The target is a ceramidase from Micrococcales.

Target sequence: MVGAIVLHAALRTGSPSKRGRNDLISMGNERRVTSVPEPEPDASTAATATTQTLPESPAAELRVALFRVTRRLKQQRATADITEGQHAVLTTLCKHGAMTPGALADHERVKPPSMTRTVNALVERGFVRKSGNPDDGRQVVVELTDEGHREIVETRRRRDKWLAVQLDELTPAQRETLHQAAEILLEVAAR

Starting minibinder: GLTPDQEWKNKIYTMIMVLQKFGWKELFDYQMKNAKDDKDKEQIKKDYEAMMDQIDKDEDSFML

Structure prediction before any mutation:
């Protein structure tokens, strides 16, 4: 919940109505951060206490802001009550084709019982189906249904719409700056 | 293929992911410099690798 609240505040501060003096994805300023409830770091987690964040820096603020934007994008699912983990299985099957539950668990970095529950929930919703492999006897393979594919396509439309609304609040100069930044970073990503 | 609007959105999604990777790399370097022992370093590496993997998965999802 904390990430969603902070992400919402960051996107509003990108408004061209002068709150947008900060950049499009500008969070981590004390004013905007103070609107985030102090959430849980789980105070009982000693590992959290020993893993220190950087001292305050522009890179740390940018990392937090981009993480928050990413959470908002993930929340733009066509079916609101499937989990991020359930949706991740759909996208993995879309990209890689049919997979065993074991391969899915490895890919998603979750334990096999957790993946079994996720797959069963997706079968119940009609987004995936299980089928047997007659050559392998007892092996089950999971694959997308047409409805699962439609869920992915509609989720892409919702994400693109949400992003377009945010970008429309920028000035033309700000949009051109983002376009140029994206082109530079695509070159970095290609190396 | 992709429509021109989808290509533009993909550029934005890639920019977000690349910038996330830069931010997490800076955090990783700081944590490695301040790690207490080899056990701490191994955990820092595992967390970093998991985050990079998750960012790649998120990018794939956004571009479908």
């Amino acid at each position: 919940m904390v990430g969603a609240i902070v992400l919402h505040a960051a996107l509003r501060t990108g408004s061209p109505s002068k709150r947008g003096r900060n950049d499009l994805i500008s969070m981590g300023n004390e004013r905007r951060v103070t609107s985030v409830p102090e959430p849980e770091p789980d105070a009982s987690t000693a590992a959290t206490a020993t893993t220190q964040t950087l001292p305050e820096s522009p890179a740390a603020e940018l990392r937090v802001a981009l993480f928050r934007v990413t959470r908002r994008l993930k929340q733009q699912r066509a079916t609101a009550d499937i989990t991020e983990g359930q949706h991740a299985v759909l996208t993995t099957l879309c990209k890689h084709g049919a997979m065993t539950p074991g391969a899915l668990a490895d890919h998603e970095r979750v334990k096999p019982p957790s993946m079994t529950r996720t797959v069963n929930a997706l079968v119940e919703r009609g987004f995936v189906r299980k089928s047997g492999n007659p050559d392998d006897g007892r092996q089950v393979v999971v694959e997308l249904t047409d409805e699962g594919h439609r869920e992915i396509v509609e989720t892409r439309r919702r994400r693109d719409k949400w992003l377009a609304v945010q970008l429309d609040e920028l000035t033309p100069a700000q949009r051109e700056t983002l376009h140029q930044a994206a082109e530079i970073l695509l070159e970095v990503a290609a190396r | 293929g992709l429509t021109p609007d989808q290509e533009w959105k993909n550029k934005i999604y890639t920019m977000i992911m690349v910038l996330q990777k830069f931010g997490w790399k800076e955090l990783f370097d700081y944590q490695m410099k301040n790690a207490k022992d080899d056990k701490d370093k191994e955990q820092i590496k595992k967390d970093y690798e998991a985050m990079m993997d998750q960012i790649d998965k998120d990018e794939d999802s956004f571009m479908l």

All structures and outcomes here are computed predictions, and none comes from a binding experiment.

Q: What do p.Asp53Lys and p.Phe62Ala in the binder's second helix do, together with p.Leu64Val at its C-terminus?

A: The mutant ranks far lower than the starting design. Originally, Asp53 forms a salt bridge with target Arg109, Phe62 lies against target Thr70, Leu73, Lys74 and Arg159, and Leu64 meets target Thr91, Cys94 and Ile152. The mutant cannot be placed reliably, so charge repulsion and lost packing are only plausible causes.

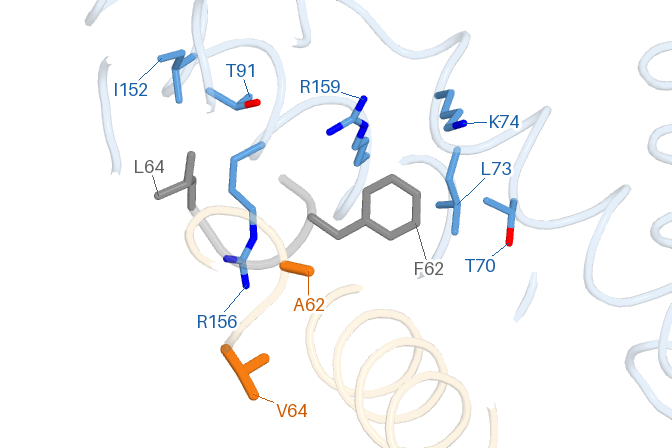
Mutations p.Phe62Ala and p.Leu64Val are overlaid on the earlier pose near target Leu73 and Ile152, with old side chains gray, new ones orange and target residues blue. In every panel, a dashed line is a polar contact in that particular model; the text follows the consensus of the predictions, so the two can differ.

Q: How does p.Leu64Asp fare alone?

A: Predicted binding is much weaker. Aspartate gains a backbone hydrogen bond to target Arg156 but gives up the packing against target Thr91, Cys94 and Ile152, and binder Asn10 loses its bond to that arginine. This patch appears to need a hydrophobic side chain, which a short carboxylate cannot replace.

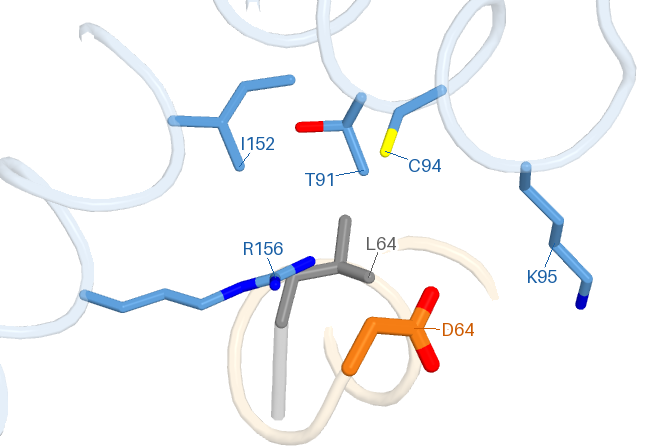
Mutation p.Leu64Asp is shown with target Thr91, Cys94, Ile152 and Arg156.

Q: What follows from p.Met15Ile in the first helix?

A: The rank is about the same, and methionine stays. Isoleucine keeps target Ala182 and Leu185 while trading target Leu178 and Ala181 for Leu186. Binder Lys11 loses its salt bridge and binder Val18 its packing. This largely nonpolar surface seems to accept either hydrophobic shape.

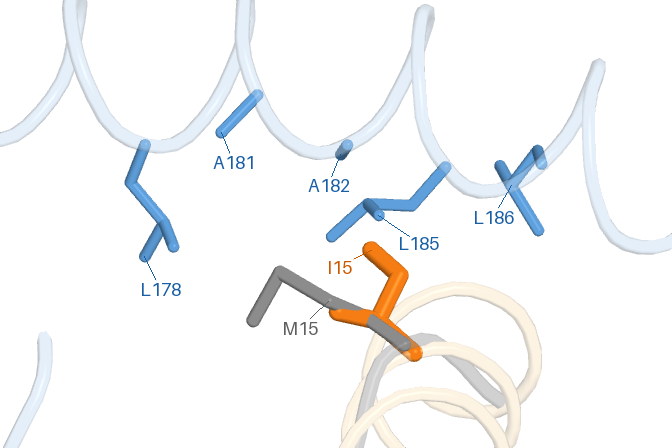
Mutation p.Met15Ile appears beside target Leu178, Ala182, Leu185 and Leu186.

Q: What happens with p.Gln6Glu, p.Ile16Tyr and p.Phe62Tyr?

A: The modelled interaction gets far weaker, leaving no dependable pose. In the working design, Gln6 makes a backbone hydrogen bond to target Arg156, and Ile16 rests on target Leu66. Tyrosine may be too bulky at 16 or too polar at 62, but the effects cannot be separated.

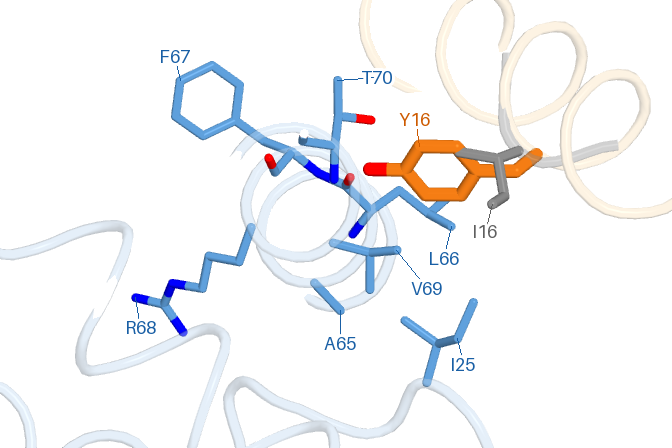
Mutation p.Ile16Tyr is overlaid on the earlier pose near target Leu66, Val69 and Thr70.

Q: Where do p.Val18His, p.Glu49Lys and p.Leu64Ala leave the binder?

A: It ranks far worse, and its placement is uncertain. Before mutation, Val18 contacts target Leu185, while Glu49 only grazes target Arg109. Alanine is probably too small to stand in for Leu64, and polar histidine may suit a leucine neighbour poorly.

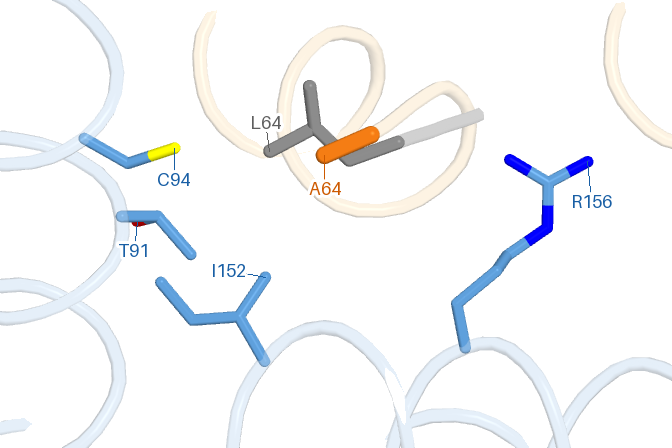
Mutation p.Leu64Ala is drawn with target Thr91, Cys94 and Ile152.

Q: What is the effect of p.Glu26Ile, p.Asp60Gln and p.Phe62Val?

A: The combination is predicted to diminish binding sharply. Binder Glu26 lies at the fringe, near target Leu54, whereas Asp60 pairs with target Lys95. Glutamine removes that negative charge, and valine lacks the broad ring of Phe62. Either could matter, though no trustworthy pose is available to check.

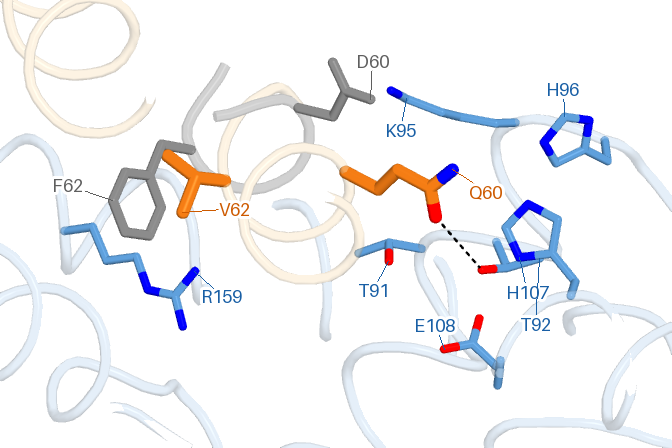
Mutations p.Phe62Val and p.Asp60Gln appear with target Thr91, Lys95 and Arg159.

Q: How does p.Lys11Gln, in the first helix, compare?

A: Predicted binding is essentially unchanged, and lysine is retained. Glutamine still leans on target Leu186 but loses the salt bridge to target Glu183, suggesting that this charge pair contributes little.

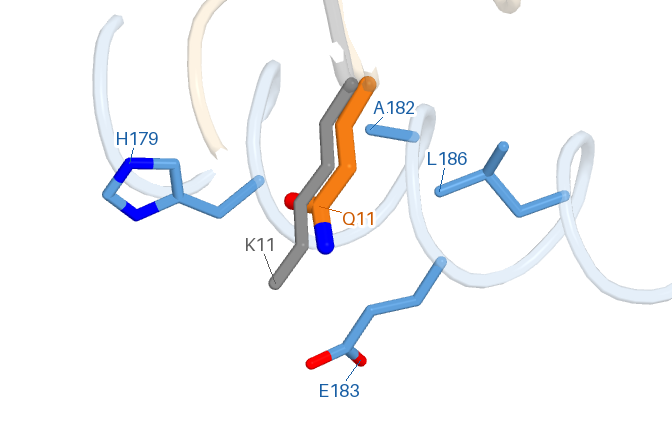
Mutation p.Lys11Gln is shown near target Glu183 and Leu186.

Q: What do p.Glu49His, p.Asp58Asn and p.Ser61Asn do in the second helix?

A: This mutant ranks much lower and has no convincing bound arrangement. In the working design, Asp58 forms a salt bridge with target Lys74, and Ser61 sits against target Thr91 while hydrogen-bonding to target Arg159. Neutralizing the former or enlarging the latter may disrupt this polar region, though no mutation is isolated.

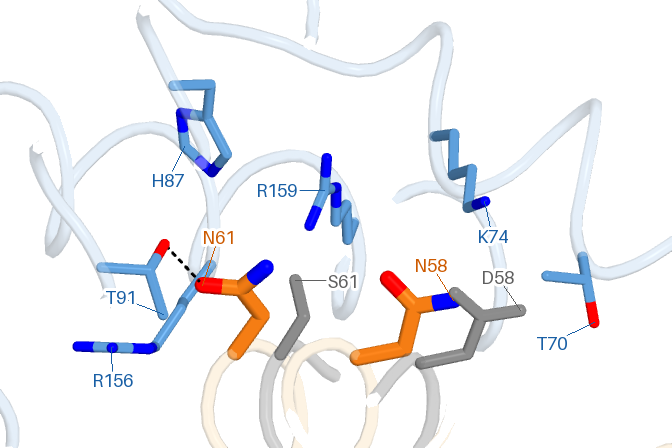
Mutations p.Ser61Asn and p.Asp58Asn are drawn with target Lys74, Thr91 and Arg159.

Q: What comes of p.Lys9Arg, p.Ile16Arg and p.Leu64Met?

A: Predicted binding is far weaker, so the starting sequence remains the working design. Its Lys9 lies along target Asp160, Leu163 and Ala164. The new contacts are uncertain, but a long, charged arginine replacing Ile16 beside target Leu66 is one likely problem.

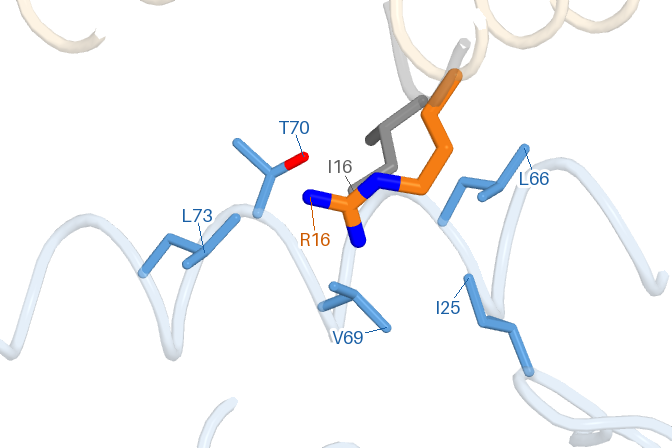
Mutation p.Ile16Arg is overlaid on the earlier pose near target Leu66, Val69 and Leu73.

Q: How do p.Lys9Ala, p.Trp24Met and p.Met51Ile fare?

A: The mutant ranks higher and becomes the working design. Ala9 only brushes the surface that lysine covered. Met24 keeps tryptophan's contact with target Arg63 and adds target Phe67, while Ile51 reaches target Val6 from a previously unengaged position. The added hydrophobic packing may explain the gain, but credit belongs to the set.

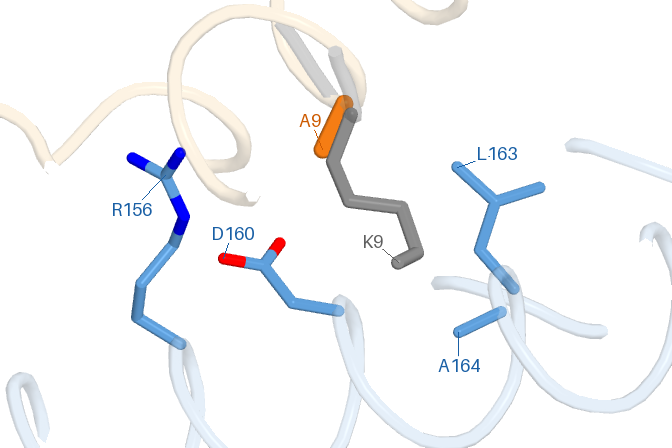
Mutation p.Lys9Ala appears beside target Asp160, Leu163 and Ala164.

Q: What about p.Met63Tyr, at the end of the second helix?

A: It ranks worse. Both residues make a backbone hydrogen bond to target Arg156, so the local contacts do not explain the drop. The pose moves, however, and binder Met15 loses touch with target Leu178.

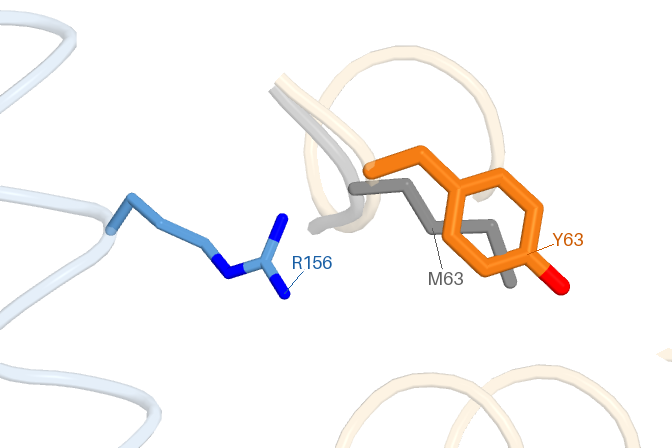
Mutation p.Met63Tyr is shown with target Arg156.

Q: What results from p.Trp8Met, p.Leu27Gln and p.Lys57His?

A: The modelled interaction gets weaker. Trp8 covers target Leu167 and His179, whereas Met8 hardly reaches the histidine. Gln27 exchanges packing on target Leu54 and Arg63 for a hydrogen bond to that arginine. His57 meets target Ala88, giving up lysine's bond to the backbone of target His107. As the binder shifts, its Ser61 leaves target Thr91 and bonds to target His87. The new polar contacts apparently fail to repay the combined losses.

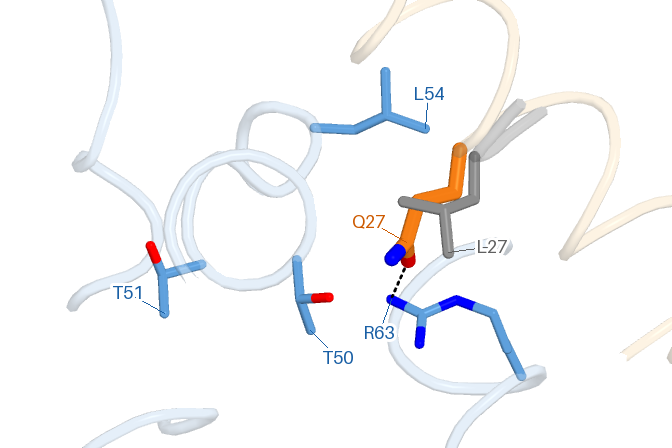
Mutation p.Leu27Gln is drawn with target Leu54 and Arg63.

Q: What does p.Gly23Leu do in the first helix?

A: It is predicted to boost binding and is carried forward. Glycine scarcely contacts target Arg63, but leucine nestles against target Ala59, Leu62 and Arg63, probably filling vacant space. The pose adjusts too: binder Gln20 bonds to the backbone of target Leu66, and binder Ile51 and Gln54 reach target Phe67 and Val6, respectively.

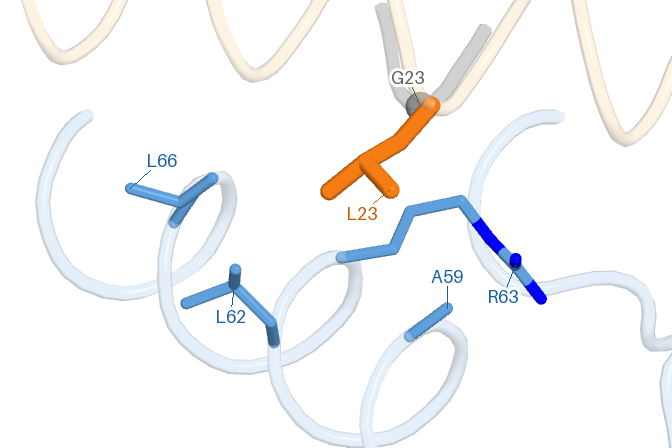
Mutation p.Gly23Leu appears with target Ala59, Leu62 and Arg63.

Q: How does the binder respond to p.Gln6Asn, p.Asn10Val and p.Phe62Tyr?

A: It ranks far below the working design. Positions 6 and 10 lose their hydrogen bonds to target Arg156. Tyr62 gives up target Thr70 and Lys74 and bonds to target Asp160, while binder Tyr13 loses both that partner and target Leu163. The new hydroxyl may compete with Tyr13, although the other mutations could share the blame. Fresh packing by binder Ile12 and Leu19 does not compensate.

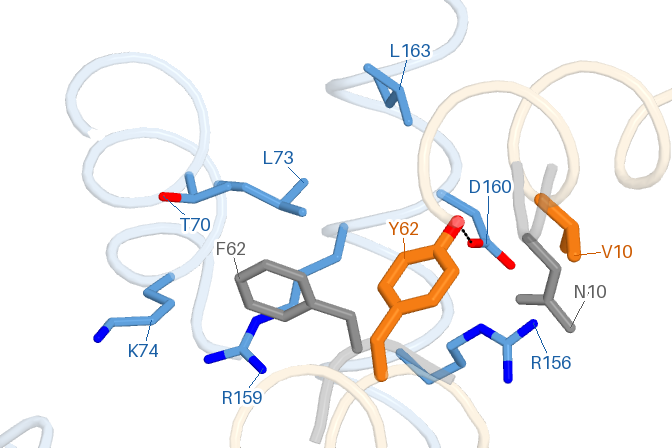
Mutations p.Phe62Tyr and p.Asn10Val are shown among target Leu73, Arg156, Arg159 and Asp160.

Q: What is the effect of p.Glu59Tyr in the second helix?

A: Predicted binding is stronger, and the mutation is kept. Neither side chain touches the target consistently, and binder Gln20 loses its bond to the backbone of target Leu66, so the contacts leave this gain unexplained.

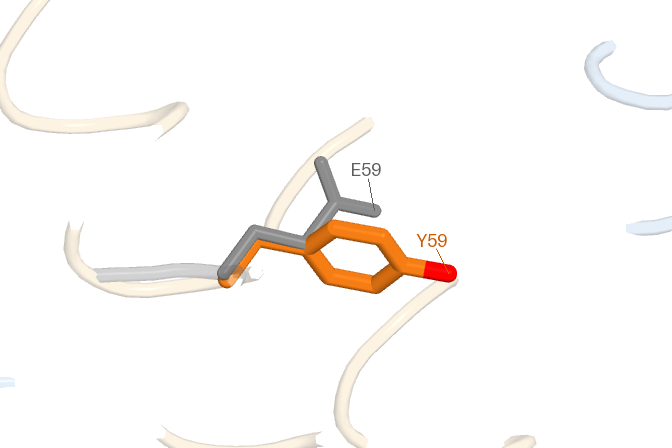
Mutation p.Glu59Tyr is shown with no target residue close enough to draw.

The best design overall carries p.Lys9Ala, p.Gly23Leu, p.Trp24Met, p.Met51Ile and p.Glu59Tyr. It ranks far better than the start, with a confidently predicted interface.

Final sequence: GLTPDQEWANKIYTMIMVLQKFLMKELFDYQMKNAKDDKDKEQIKKDYEAIMDQIDKDYDSFML

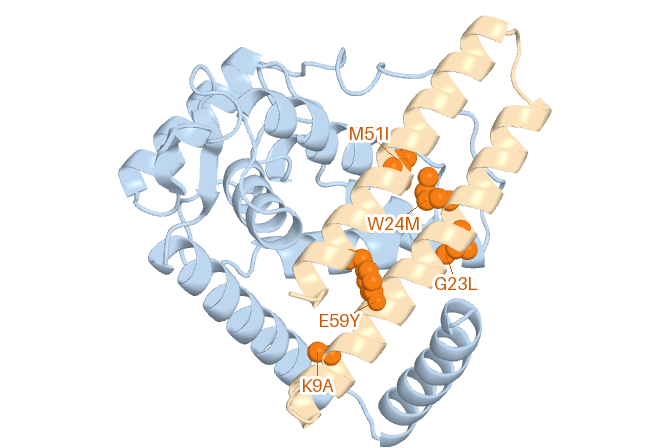
The final complex shows the target in pale blue and the binder in pale orange, with side chains changed from the start as orange spheres.

Against this target, the predictions favor a broad hydrophobic face on the binder's first helix. Trp8, Ile12, Tyr13, Met15, Ile16, Val18 and Leu19 cover a surface rich in leucine, including target Leu66, Leu163 and Leu185. Extending that face with Leu23 helps, as does the set of Ala9, Met24 and Ile51. Position 15 tolerates isoleucine, position 11 can lose its charge, and tyrosine is preferred at 59 for unclear reasons.

At the binder's C-terminal end, they favor phenylalanine at 62 and leucine at 64, alongside acids at 53, 58 and 60 facing target Arg109, Lys74 and Lys95. The best design also keeps hydrogen bonds from Asn10, Tyr13 and Ser61 to target Arg156, Asp160 and Arg159. The clearest changes to avoid are aspartate at 64 and tyrosine at 63. Combined mutants also argue, less directly, against shrinking Trp8, shrinking or hydroxylating Phe62, putting bulk or charge at 16, and removing those acids.